Editing a nanobody against a bacterial XRE family antidote protein

The target is a bacterial plasmid maintenance system antidote protein of the XRE family.

Target sequence: MLMHTPPHPAEVIREDILPELGLSVTEAAKQLGVSRVTLSRLLNGKAGISADMAIRLHKWLGDDSPSPESWLHQQADYDLWQAMQKNIPEVTPAYTASPA

Starting nanobody, numbered sequentially rather than by an antibody scheme: EVQLVESGGGLVQPGGSLRLSCAASGRTSLIFRMAWYRQAPGKGRELVAGIKGNGSTNYADSVKGRFTISRDNAKNTLYLQMNSLRPEDTAVYYCVARRLSLLSSPGFYVRRIDYWGQGTLVTVSS

All structures and binding outcomes here are computed predictions, with no experiment behind them.

The first edit is F108I in CDR3, where the phenylalanine lies against target V12, P66, S70, W71 and Q74. Once it is introduced, the predicted interaction persists about unaltered. Isoleucine loses V12, keeps the rest and adds a backbone hydrogen bond to Q74, so an aromatic ring seems dispensable on this largely nonpolar patch. The starting design remains the parent, the design on which edits are made.

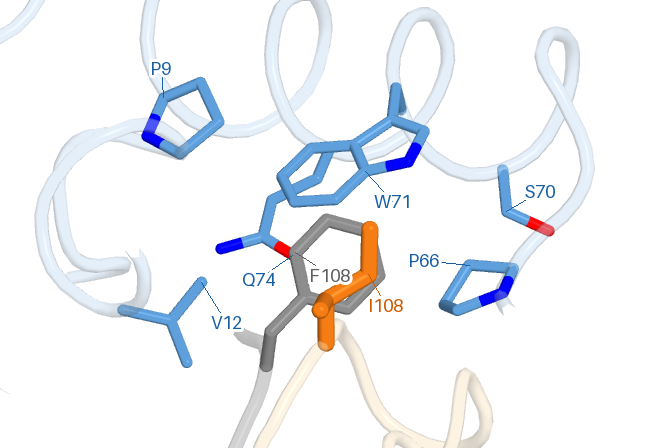
F108I beside target V12, P66, W71 and Q74, with the old side chain gray, the new one orange and target residues blue. In every panel, a dashed line is a polar contact in that particular model; the text follows the consensus of the predictions, so the two can differ.

F32S replaces a CDR1 phenylalanine that rests on the target's helical residues E20 and L21. The resulting complex is predicted to be tighter than with the parent. Serine touches only E20, and binder R27 gains a salt bridge to target D64. Removing bulk beside L21 may let CDR1 settle more favorably. F32S is carried forward.

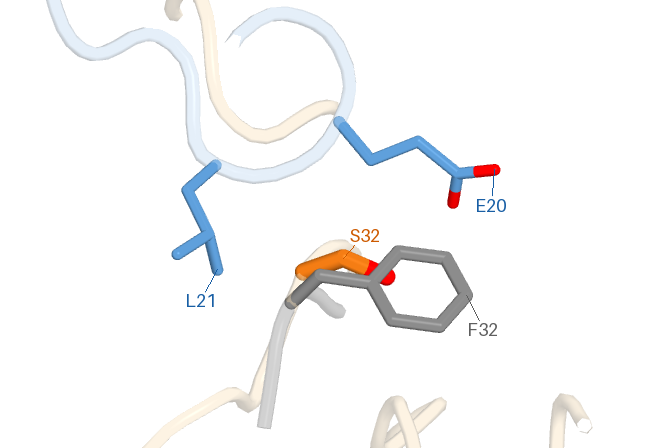
F32S with target E20 and L21.

R27W changes the CDR1 arginine that now pairs with D63 and D64 in a target loop. The edit decreases the binder's predicted affinity. Tryptophan finds no lasting contact, and the pose shifts, bringing binder R33 and N54 to target E20 and G22. These new polar links apparently cannot make up for losing a positive charge beside the acidic loop.

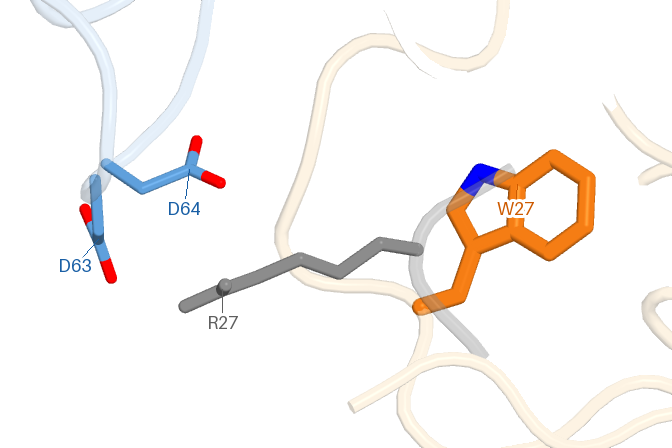
R27W with target D63 and D64.

L102Y alters a CDR3 leucine seated against target V12, P66 and W71. The variant is modelled to bind far less strongly than the parent. Tyrosine leaves V12 and W71 for I17 and S65 while keeping P66, and binder L30 and L100 both lose target L21. The larger ring with its polar tip probably fits this hydrophobic site poorly.

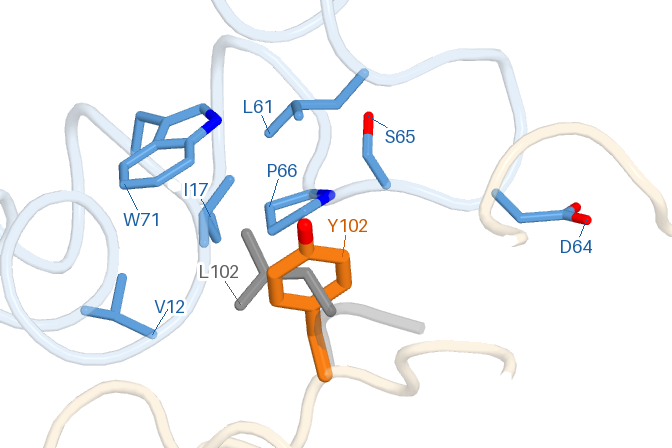
L102Y among target V12, I17, S65, P66 and W71.

L30F enlarges a CDR1 leucine that touches target L21 and L61. With this edit, the computed interaction weakens. Phenylalanine retains only L61, the binder shifts, and its L100 also comes away from target L21. Leucine may be better sized to meet both target leucines at once.

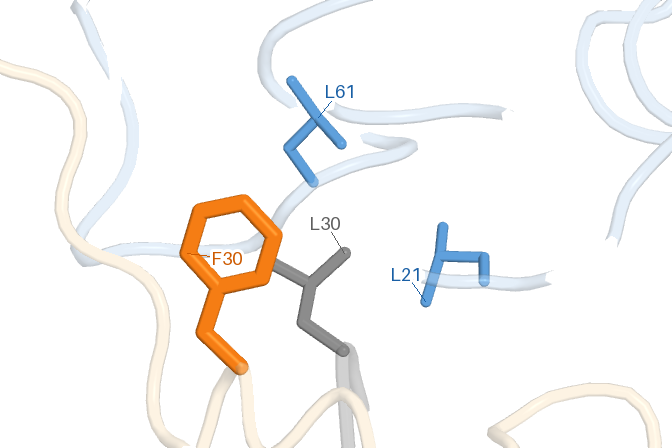
L30F with target L21 and L61.

F108H puts histidine in place of the CDR3 ring that covers target V12, P66, S70, W71 and Q74. The predicted complex is far looser than with the parent. Histidine keeps those neighbors and even forms hydrogen bonds to S70 and Q74. A likely explanation is that stripping water from a polar ring costs more here than the new bonds return.

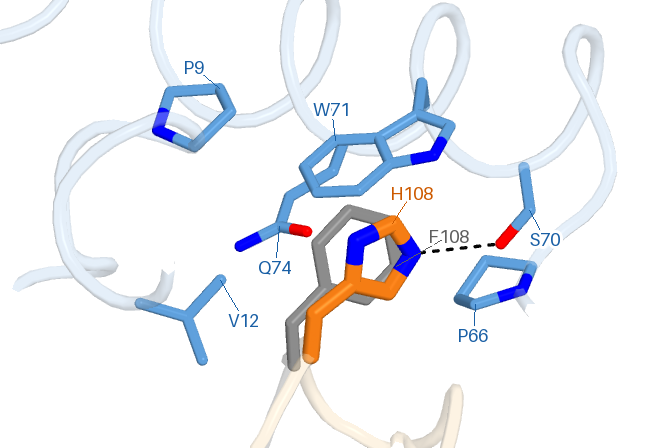
F108H among target V12, P66, S70, W71 and Q74.

R112H shortens a CDR3 side chain that forms salt bridges with D16 and E20 on a target helix. The change lowers the expected affinity. Histidine only grazes E20, and the salt bridges are gone. Being shorter and mostly uncharged, it probably cannot serve these acids as arginine does.

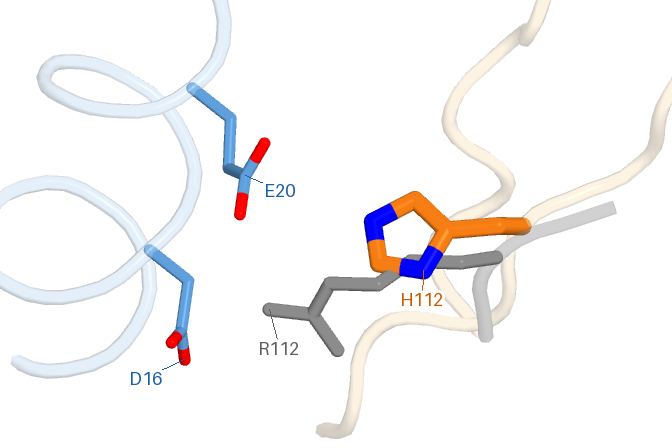
R112H with target D16 and E20.

S32T adds a methyl group to the CDR1 serine lying against target E20. This variant is predicted to bind less strongly than the parent. Threonine reaches L21 as well, but the pose moves: binder L30 and L100 lose target L21, and binder L102 loses target V12. Even a little extra bulk here seems to disturb more useful packing nearby.

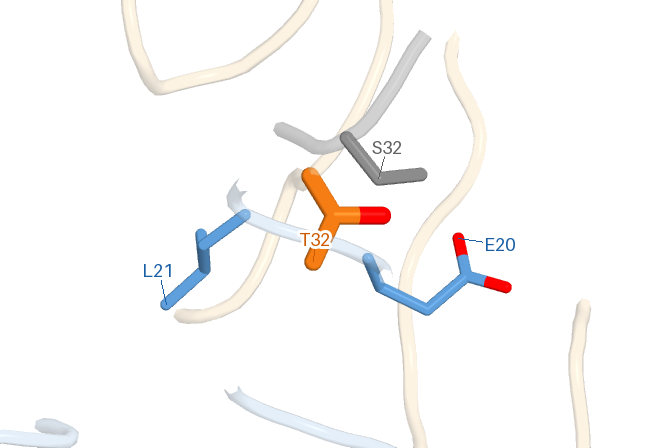
S32T with target E20 and L21.

I31T changes a CDR1 isoleucine that only brushes target L21. Once threonine is in place, the modelled interaction weakens. Its own contact is just as marginal, yet binder L100 and L102 lose target L21 and V12, respectively. The effect may be indirect, with isoleucine helping to shape the loop.

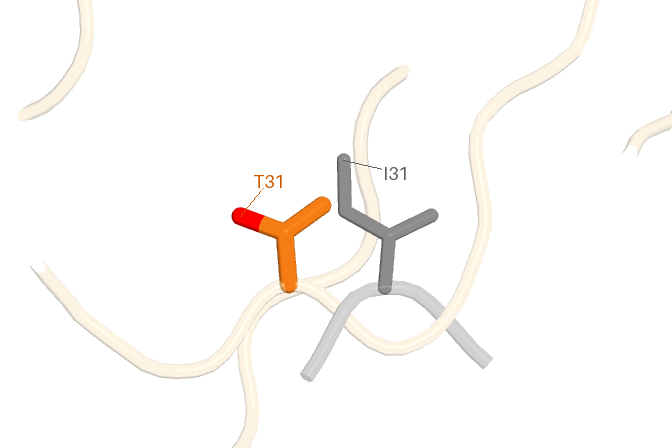
I31T, with no target residue near enough to be drawn.

F108L swaps leucine for the CDR3 phenylalanine on target V12, P66, S70, W71 and Q74. The complex is expected to be looser than with the parent. Leucine gains target P9 and gives up S70, which now hydrogen bonds to binder S104. Since isoleucine is tolerated, shape probably matters along with hydrophobicity, though the contacts do not clearly explain the difference.

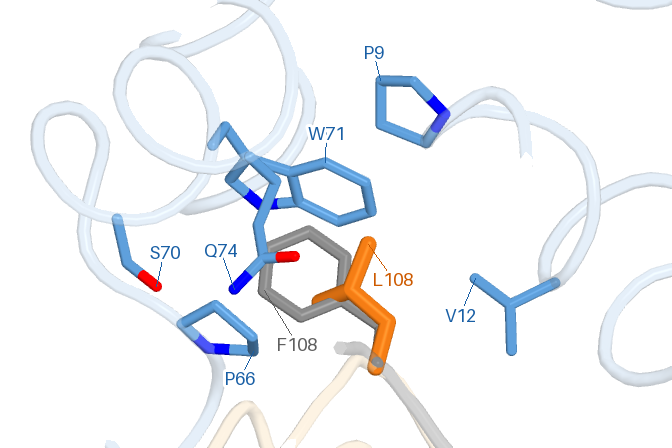
F108L among target P9, V12, P66, S70, W71 and Q74.

S32P puts proline in CDR1 where serine meets target E20. The edit reduces the computed affinity. Proline trades E20 for L21, and it also restricts the backbone. Phenylalanine, threonine and proline all touch L21 and all fare worse than serine, which suggests that this position does best staying clear of that leucine.

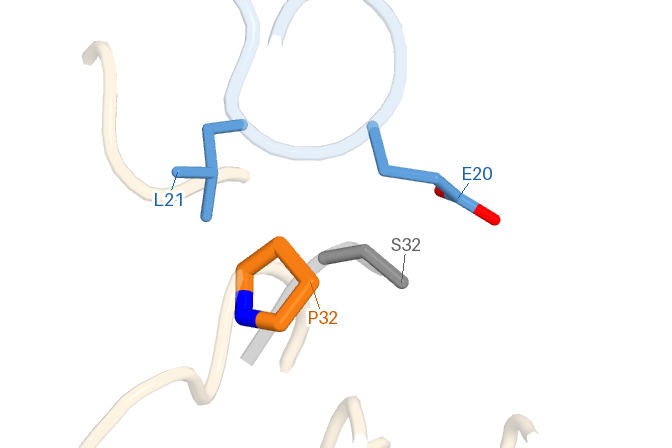
S32P with target E20 and L21.

G53L gives a side chain to a CDR2 glycine at the fringe of target E20, L21 and G22. The variant is computed to bind less strongly than the parent. Leucine leans on L21, and binder R112 adds packing against target E20. The contacts do not explain the loss, although a bulky residue may strain the loop.

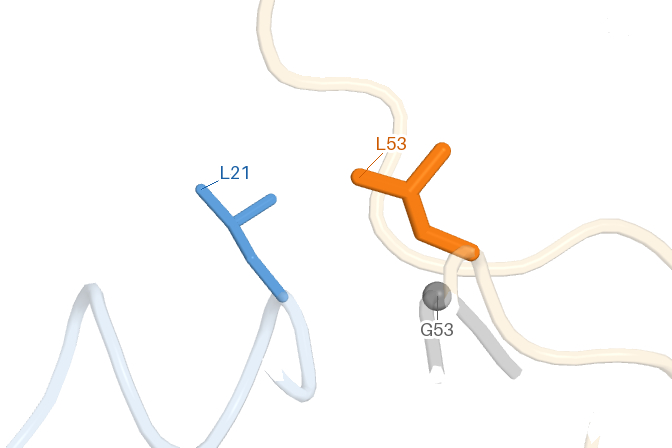
G53L near target L21, with the old binder laid onto the new pose.

G107Y replaces a CDR3 glycine that, in the parent, only skims target Q74. With tyrosine introduced, the predicted interaction strengthens. The ring lies against P6 and P7 in a target loop. Binder S104 and the backbone of P106 gain hydrogen bonds to target Q74, and binder F108 reaches target P9. Aromatic rings pair well with prolines, and this added surface may also steady CDR3. G107Y joins F32S in the parent.

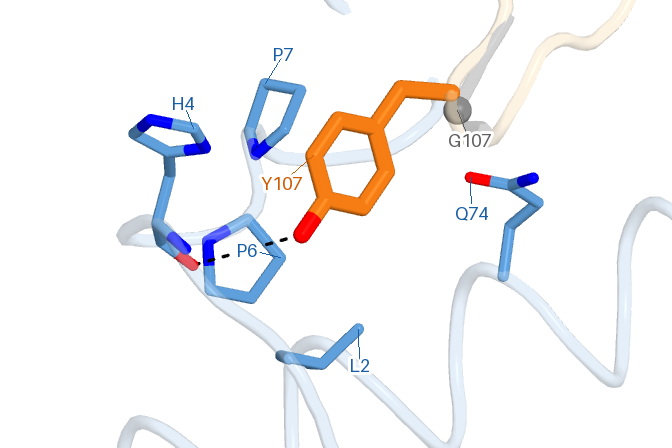
G107Y with target H4, P6, P7 and Q74.

G53A adds a methyl group to the CDR2 glycine, now in faint contact with target L21 alone. The predicted complex is about as tight as with the parent. Alanine rests on L21 without evident benefit. This position seems to accommodate a small side chain more easily than leucine, and the parent keeps glycine.

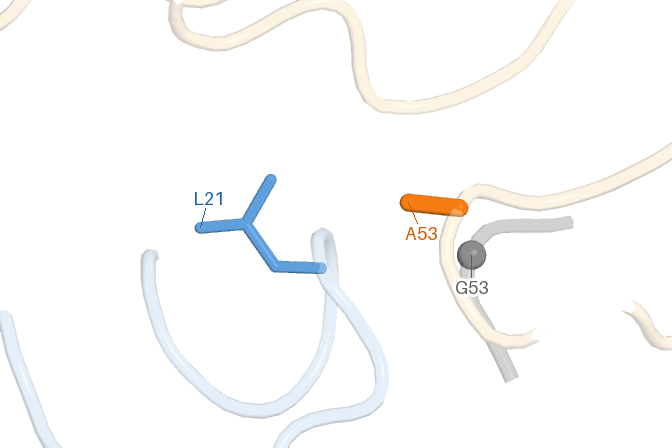
G53A with target L21.

L102I moves the branch point of the CDR3 leucine that meets target V12, P66 and W71. The change leaves the modelled affinity essentially unaltered. Isoleucine contacts I17 and P66, while binder R98 gains a salt bridge to target E20 and binder N54 bonds to the backbone of target L21 and G22. These gains may offset the lost packing, and a compact aliphatic residue appears to fit better than tyrosine. Leucine stays.

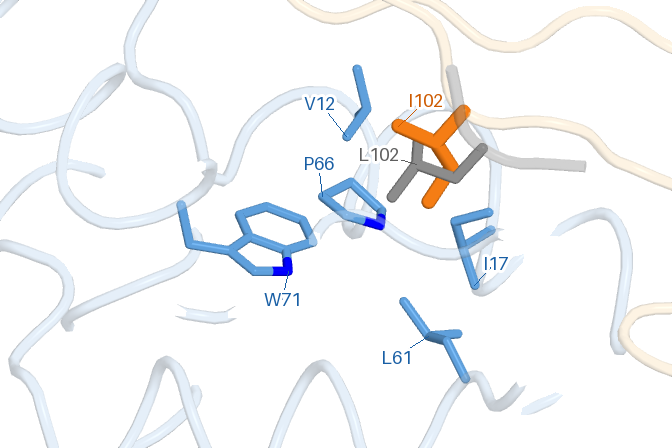
L102I among target V12, I17, P66 and W71.

S29N lengthens a CDR1 serine that scarcely reaches target L61. The variant is predicted to bind more strongly than the parent. Asparagine makes a hydrogen bond to the L61 backbone, with no other contact changing. Its amide probably spans a gap that the serine hydroxyl cannot. S29N is carried forward with F32S and G107Y.

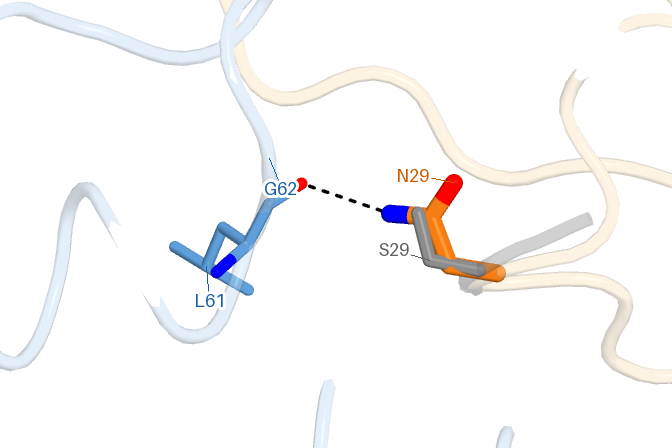
S29N with target L61 and G62.

R99E reverses the charge of a CDR3 arginine that pairs with target D64. After this edit, the computed interaction weakens sharply. Glutamate holds no stable contact, binder R27 loses its salt bridge to target D63, and binder N29 loses its bond to target L61. Repulsion from the acidic loop likely unsettles the neighboring CDR1 contacts too.

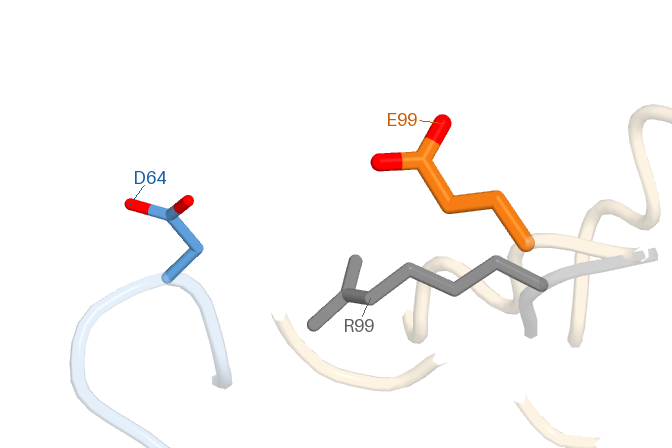
R99E with target D64.

L100F enlarges a CDR3 leucine nestled against I17, E20 and L21 on the target helix. The modelled complex is far looser than with the parent. Phenylalanine touches the same residues, but binder R27, F108 and V110 lose their contacts with target D63, P9 and I17, respectively. The ring may act as a wedge that keeps other parts of the interface from closing.

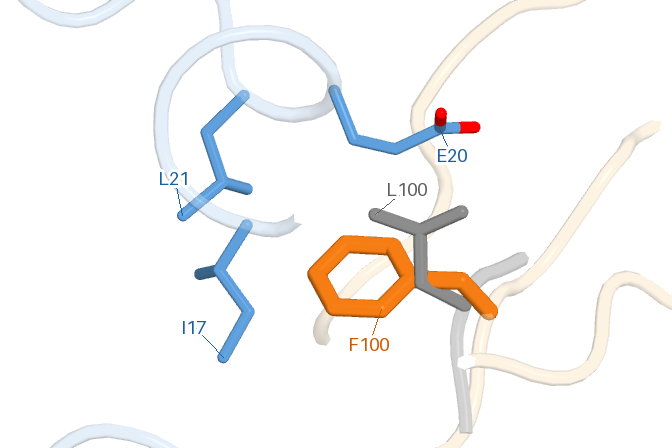
L100F with target I17, E20 and L21.

S56D places a negative charge at a CDR2 serine with no persistent target contact. The variant is expected to bind about as strongly as the parent. Aspartate makes no lasting contact either, presumably because it lies outside the interface. The edit is not kept.

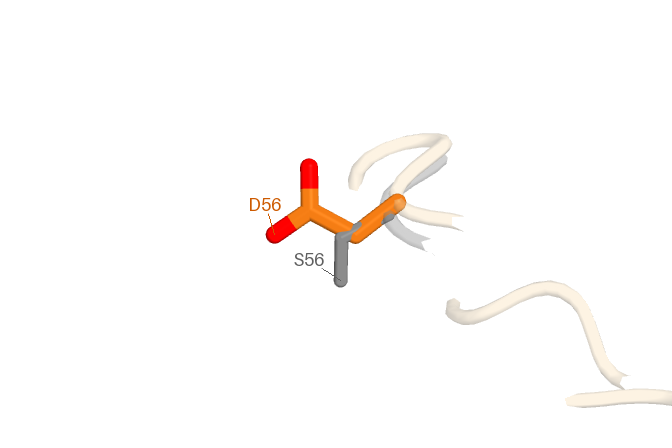
S56D, with no target residue close enough to be shown.

The best design overall carries S29N, F32S and G107Y. It is predicted to bind far better than the starting nanobody, and its interface is modelled with confidence.

Final sequence: EVQLVESGGGLVQPGGSLRLSCAASGRTNLISRMAWYRQAPGKGRELVAGIKGNGSTNYADSVKGRFTISRDNAKNTLYLQMNSLRPEDTAVYYCVARRLSLLSSPYFYVRRIDYWGQGTLVTVSS

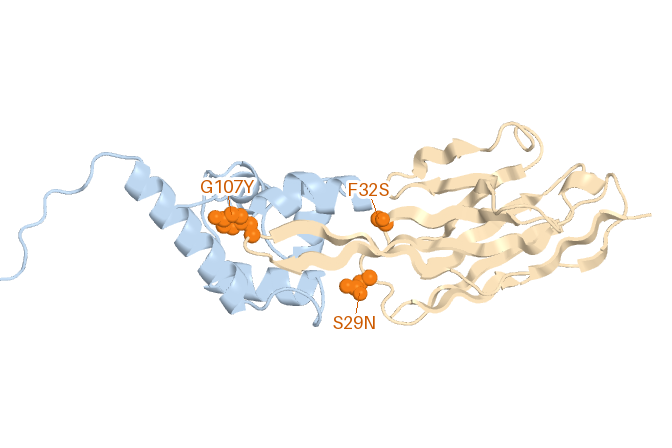
The whole final complex, with the target pale blue, the binder pale orange and the side chains changed by S29N, F32S and G107Y as orange spheres.

For this target, the predictions favor a closely fitted hydrophobic center. Binder F108 and L102 cover the patch around target V12, P66 and W71, and isoleucine is tolerated at either position. Leucine suits binder position 100, against target I17, E20 and L21, and position 30, against target L61. Tyrosine at binder position 107 extends the packing to target P6 and P7.

Around that center, they favor long, positive side chains facing the target's acids: binder R27 and R99 at the loop bearing D63 and D64, and binder R112 at the helix bearing D16 and E20. In CDR1, they prefer asparagine at 29, which reaches the target backbone, and a small serine at 32, with isoleucine retained at 31.

They disfavor removing or reversing those positive charges, the aromatic replacements tried at binder positions 30, 100 and 102, histidine or leucine at 108, leucine at 53, and larger residues at 32. Added contacts alone do not ensure better predicted binding, and the favored edits are those that relieve apparent crowding or reach new partners while leaving the existing packing and salt bridges in place.